# Shaping a nanobody against a DUF1488 protein

The target was a DUF1488 domain-containing protein from Pseudomonadota: MIDFPNHSRSYDQTRRAVRFWGHDSAIEASFFISEDALRRIQPNSRADESGFLNAFDRNRDLICAAAARIYVRGSRGSYDLVAANF

The starting binder was a nanobody (VHH): DVQLVESGGGLVQPGGSLRLSCVASGFIIKYFNVGWVRQAPGKGLEWVSDIRFDGEIYYADSVKGRFAISRDNAKNTLYLQMNRLKPEDTAVYYCARHSNYQSPGRVDDIDIAGQGTQVTVSS

Folding the sequences together gives this model.
């Protein structure tokens, strides 16, 4: 079962997404949530790096639940969350 | 666009029942914290019930045991079954989506609501 004890996150300008990490025992997986997904989640937030990070932080629980839904043990090292996942 | 549309309100006698519906578009309702709030004439918003993305359900004390919240994921729809209605349940009922959800019972964390559906409980 994957969980998200690491509360770190960063904005990836090239991907236009917020990166965060999940842990499944000793396995670490990266997740990227797109700006479009964050806008669907919190439509009134600023459309810049600080706004996207704020939208992530304020909605972390539901975003991590979405990450857990798409996670498959041993399948990939990184995953993308897009607007269609919300 | 993100939208919530309520329906199912009306005039009912005390002791009666109504079922409210709220169709969501632009997002998948079961993945969000959603619920019902109401506004009686001349009053502020009053929280009624929430269902969290993880399935936890909460009710205001004034409706507990009489109202039941549920959702139908295939129809992307939230419901409120209201039984044993009282005159004090008279209000405009709004379907609401919460953002920055910290605890049940808040109305200051609503980021989208519908236009409301009127429920009138009167003989």
């Amino acid at each position: 079962m994957i969980d998200f004890p690491n509360h770190s996150r960063s904005y990836d300008q090239t991907r236009r997404a917020v990166r965060f990490w999940g842990h499944d025992s000793a396995i670490e997986a990266s997740f990227f949530i797109s700006e479009d997904a964050l806008r669907r989640i919190q439509p009134n937030s600023r459309a810049d790096e600080s706004g996207f990070l704020n939208a992530f932080d304020r909605n972390r629980d539901l975003i991590c639940a979405a990450a857990a839904r798409i996670y498959v043990r041993g399948s990939r090292g990184s995953y993308d969350l897009v607007a269609a996942n919300f | 666009d993100v939208q919530l549309v309520e329906s199912g309100g009306g005039l009912v006698q005390p002791g009666g029942s109504l079922r409210l519906s709220c169709v969501a578009s632009g997002f998948i309702i079961k993945y969000f914290n959603v619920g019902w709030v109401r506004q009686a004439p001349g009053k502020g918003l009053e929280w009624v019930s929430d269902i969290r993305f993880d399935g936890e359900i909460y009710y205001a004390d004034s409706v507990k045991g009489r109202f039941a919240i549920s959702r139908d994921n295939a129809k992307n729809t939230l419901y409120l079954q209201m039984n044993r209605l009282k005159p004090e349940d008279t209000a405009v009922y709004y379907c609401a989506r919460h953002s920055n959800y910290q605890s049940p019972g808040r109305v200051d964390d609503i980021d989208i609501a519908g236009q409301g559906t009127q429920v009138t409980v009167s003989s």

The target surface of interest comprised R40 to N44, running from a helix into a loop, helical residues R58 to L62, A65 and R69, and the C-terminal A84 to F86. It mixed charged and polar side chains with hydrophobic I41, L62 and F86.

All structures were computed, and every binding outcome was judged from those models rather than measured. Numbering ran sequentially along each chain, without an antibody scheme.

## The three binding loops

Trial 1 made N100D and Q102D in the binder's third loop, CDR3, and the variant was predicted to underperform the starting design. Both mutations replaced a neutral amide with a negative charge. Neither design could be placed reliably on the target, so contacts offered no explanation.

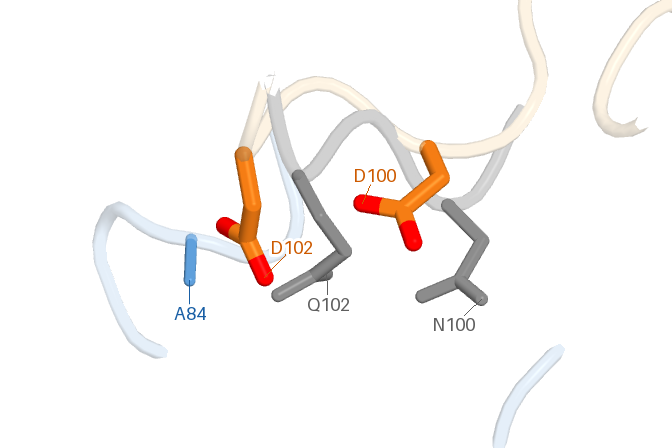
Binder mutations N100D and Q102D with target A84, the old binder laid onto the new pose, showing old side chains in gray, new ones in orange and target residues in blue. The close-ups each come from a single predicted structure, whose polar contacts are dashed; the text follows the consensus of the predictions, so the two can differ.

In trial 2, predicted binding after Y31D and F32L was weaker. CDR1 traded neighboring aromatic rings for an acid and a smaller hydrophobic side chain, and the binder's position remained uncertain.

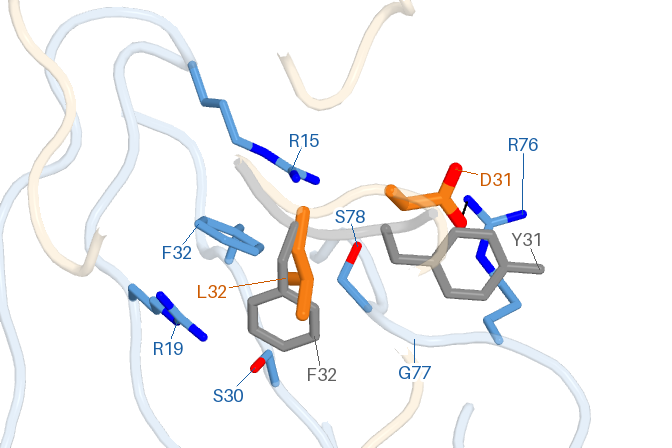
Y31D and F32L with target R15, R19, S30, F32, R76, G77 and S78, the old binder overlaid on the new pose.

With F53T, S99Q and N100T in trial 3, modelled binding suffered. CDR2 lost a ring while CDR3 exchanged polar side chains, but no dependable contacts showed which change mattered.

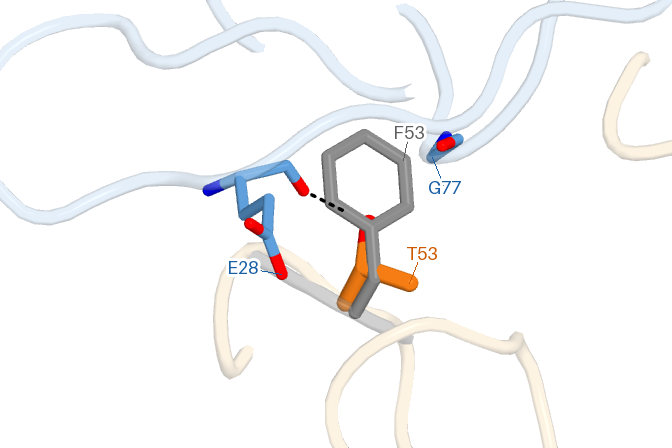
F53T with target E28 and G77, the old binder overlaid on the new pose.

The trial 4 binder, with I28E, Y31V and F32I, was predicted to fall short of the start. CDR1 gained a charge and shed aromatic surface, without settling on the target.

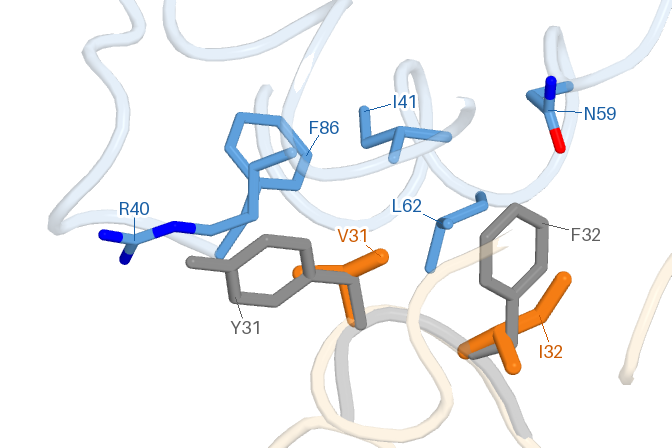
Y31V and F32I with target R40, I41, N59, L62 and F86, the old binder overlaid on the new pose.

After Y31W and Y101F in trial 5, computed binding was weaker. Both positions stayed aromatic but lost their hydroxyls, and the model was too uncertain to assign them partners.

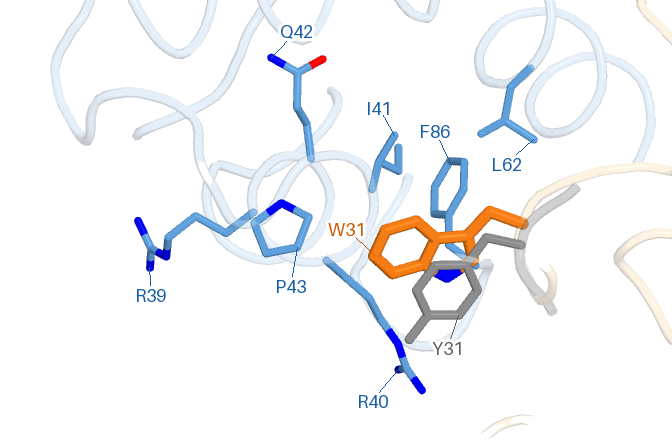
Y31W with target R39, R40, I41, Q42, P43, L62 and F86, the old binder overlaid on the new pose.

Trial 6 brought F53K and S99W, and predicted binding suffered. A flexible cation replaced a ring in CDR2 and a bulky indole replaced a small serine in CDR3, yielding no trustworthy arrangement.

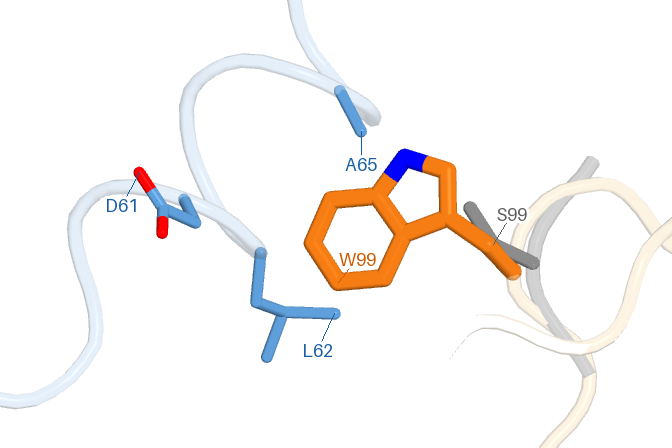
S99W with target D61, L62 and A65, the old binder overlaid on the new pose.

The binder with G26Q and N100D, in trial 7, was expected to underperform the start. It lost a flexible glycine and gained an acid, and its contacts remained undefined.

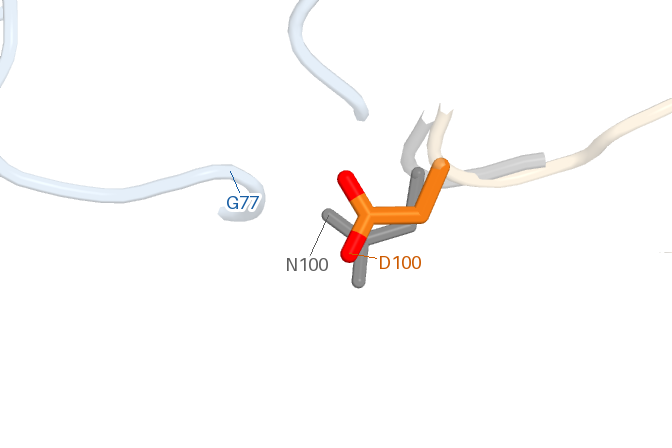
N100D with target G77, the old binder overlaid on the new pose.

In trial 8, modelled binding after I28N and Y31L was weaker. Reduced hydrophobic and aromatic surface in CDR1 was a possible cause, though no reliable complex supported that inference.

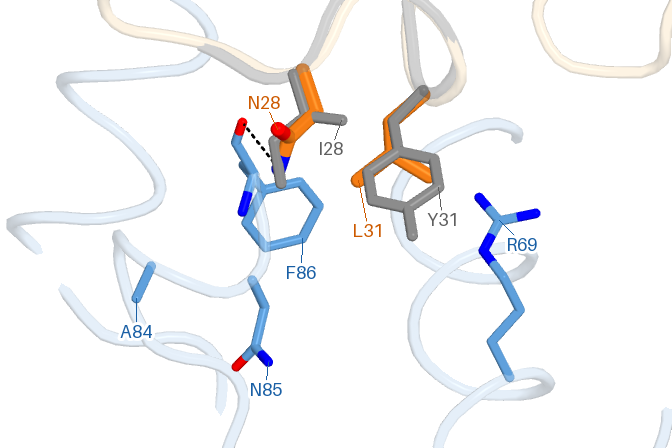
I28N and Y31L with target R69, A84, N85 and F86.

With F27Y and F32Y in trial 9, predicted binding suffered. Each CDR1 ring gained a hydroxyl, which can be costly to bury without a partner, but the uncertain placement left the cause open.

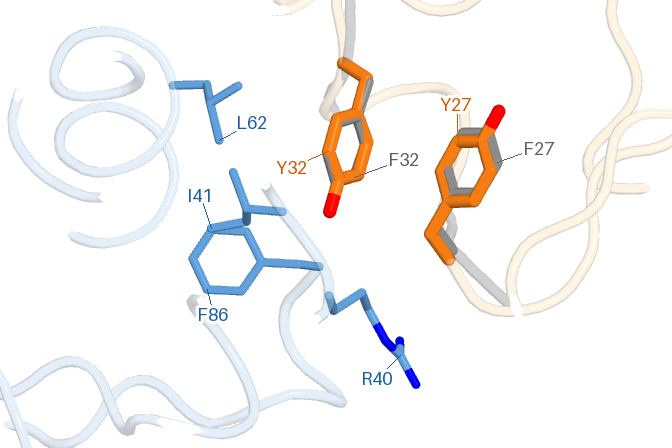
F27Y and F32Y with target R40, I41, L62 and F86.

The trial 10 binder, carrying F27V and D111Q, was computed to underperform the start, which remained the best design so far. Shrinking a CDR1 side chain while removing a CDR3 charge produced no well-defined interface.

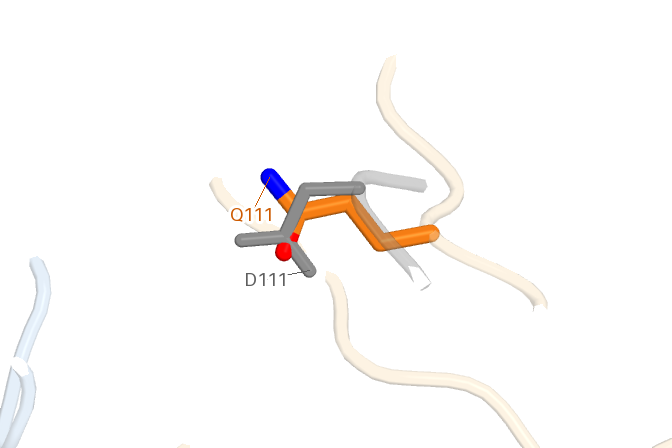
D111Q, the old binder overlaid on the new pose, with no target residue near enough to draw.

## CDR3 and its neighboring loops

In trial 11, predicted binding after N100D, S103P and D111N was far stronger, and all three mutations were carried forward. Unlike its parent, this binder took up a well-defined position.

Binder D100 made a backbone-to-backbone hydrogen bond with target R58, lay against N59, D61 and L62, and hydrogen-bonded to the backbone of R60, D61 and L62. Aspartate is well suited to accepting bonds from exposed backbone NH groups at the start of a helix, and such an interaction may have offset the like charge of nearby target D61. Binder N111 hydrogen-bonded to the backbone of target I41; unlike aspartate, its side chain can donate as well as accept. Binder P103 had no consistent target contact, though proline might have stiffened the loop.

No single mutation could take the credit. N100D had already appeared in two losing combinations, so any benefit apparently depended on its company.

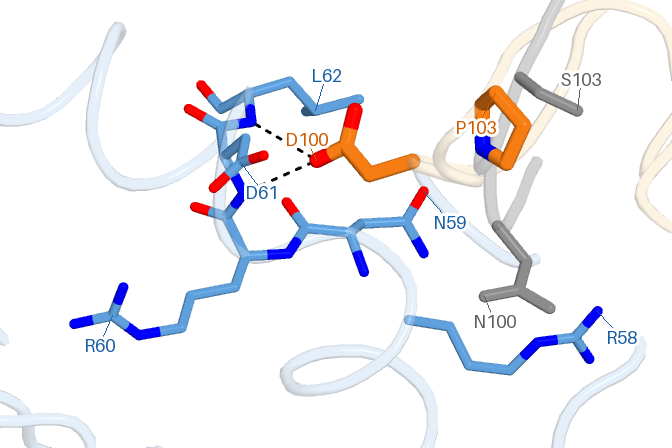
N100D and S103P with target R58, N59, R60, D61 and L62.

Trial 12 introduced Y31L, S99R and D100S, and modelled binding suffered greatly. Previously, binder Y31 had rested on target R69, N85 and F86, while binder S99 had hydrogen-bonded to target Q42 and touched R58. The variant could no longer be placed reliably. Leucine lacked the broad ring, arginine may have crowded and repelled target R58, and serine probably could not reproduce the bonding network of binder D100. Any of these could have contributed.

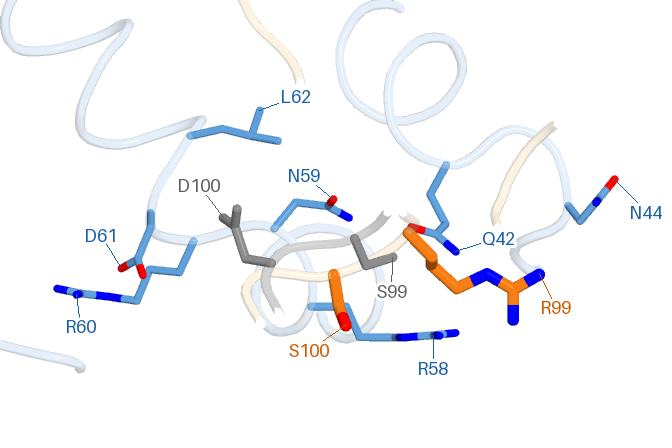
D100S and S99R with target Q42, N44, R58, N59, R60, D61 and L62, the variant overlaid on the earlier design's pose.

The trial 13 binder, with Y31L and N111D, was predicted to fall far below the best design so far. It gave up the ring lying on target R69, N85 and F86 and the asparagine bonded to the backbone of target I41, and its placement became uncertain. Keeping binder D100 and P103 was therefore not enough, although the costs of the two mutations could not be separated.

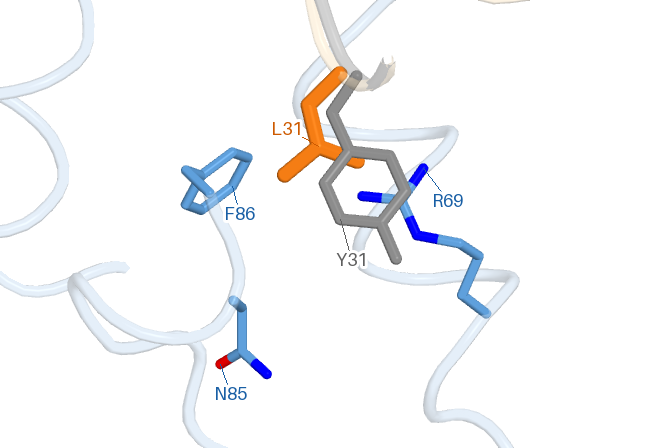
Y31L with target R69, N85 and F86, the variant overlaid on the earlier design's pose.

## CDR2 and CDR3

After F53Y and D109W in trial 14, computed binding was far weaker. Binder F53 had nestled against target D61, L62 and A65, whereas binder D109 had only grazed target R58. The variant had no dependable arrangement. A hydroxyl may have fitted that partly hydrophobic patch poorly, or the large tryptophan may have disturbed CDR3.

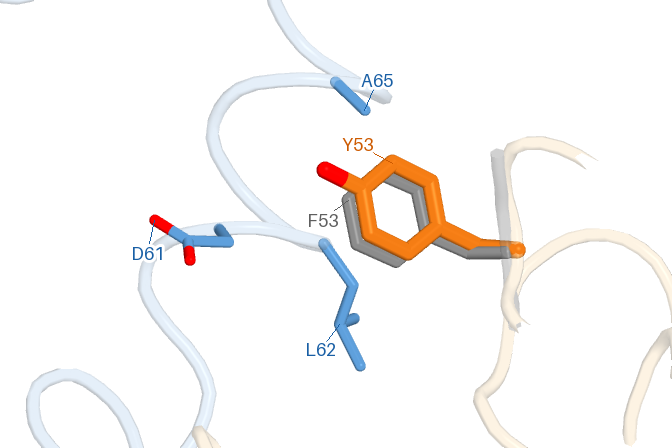
F53Y with target D61, L62 and A65, the variant overlaid on the earlier design's pose.

## CDR1 and CDR3

With K30G and Y101G in trial 15, predicted binding improved greatly, and both mutations were kept. Neither binder K30 nor Y101 had held a lasting target contact, and G30 made none either. Binder G101, however, gained a backbone-to-backbone hydrogen bond with target R58.

Glycine permits backbone angles that other residues disfavor, and may have let the loop approach the target more closely. Removing the lysine could also have helped near an arginine-rich surface, and neither mutation was tried alone.

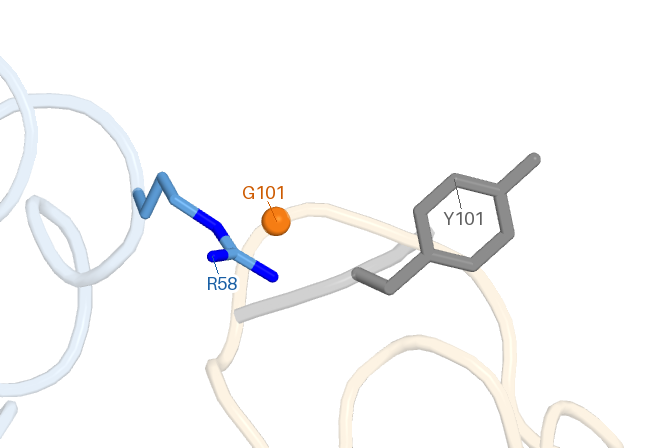
Y101G with target R58.

The trial 16 binder, with G26Y and S99R, was predicted to underperform the best design so far by a wide margin. Binder G26 had hydrogen-bonded through its backbone to target R40, and binder S99 had bonded to target Q42 while touching R58. Afterward, no contacts could be assigned with confidence. Both variants containing S99R lost heavily, consistent with a long cation being unwelcome beside target R58, but the tyrosine might also have distorted CDR1.

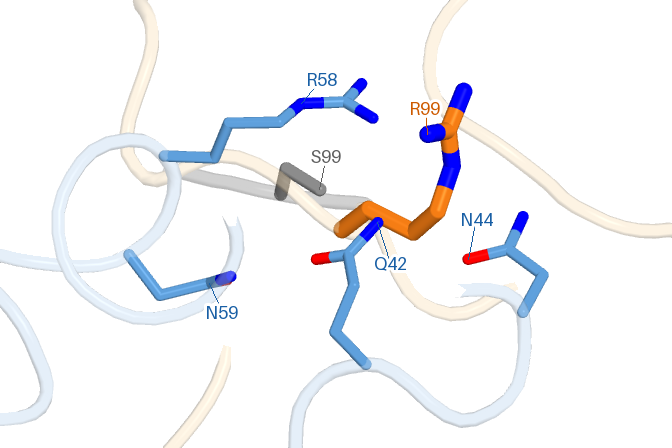
S99R with target Q42, N44, R58 and N59, the variant overlaid on the earlier design's pose.

## The whole interface

The best design overall came from trial 15, carried K30G, N100D, Y101G, S103P and D111N, and was predicted to bind far better than the start, with a confidently modelled interface: DVQLVESGGGLVQPGGSLRLSCVASGFIIGYFNVGWVRQAPGKGLEWVSDIRFDGEIYYADSVKGRFAISRDNAKNTLYLQMNRLKPEDTAVYYCARHSDGQPPGRVDDINIAGQGTQVTVSS

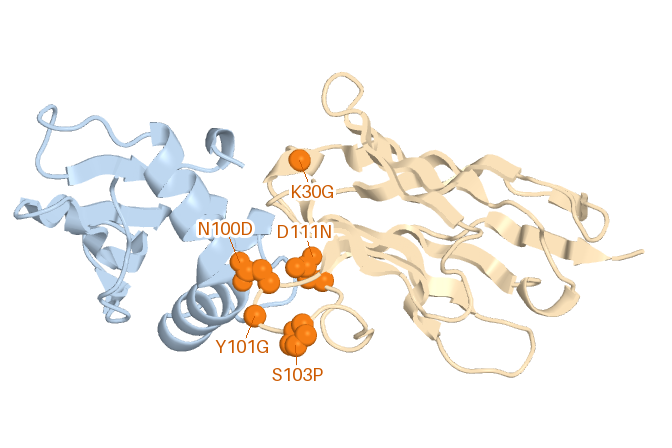
The final complex, with the target in pale blue, the binder in pale orange and side chains that differ from the start as orange spheres.

The predictions favored a binder that hydrogen-bonded to the target's backbone. Binder D100 and G101 engaged the stretch from target R58 to L62, binder R97 bonded to the backbone of target R40 and I41, and binder N111 bonded to that of I41 while resting on P43. A small, polar serine at binder position 99 reached target Q42, and glycine at 26 offered its backbone to target R40.

Around these bonds, the models favored hydrophobic and aromatic side chains. Binder F32 covered target I41, L62 and F86, and binder F53 met target D61, L62 and A65. Binder Y31 lay on target R69, binder V2 and F27 on target R40, and binder I28 both touched target F86 and paired with its backbone.

The predictions disfavored combinations that replaced the binder's rings at 27, 31, 32 or 53, put bulky residues at 26, 99 or 109, or gave up D100 or N111 once gained. Because every trial changed several residues, these preferences remained inferences about each individual position.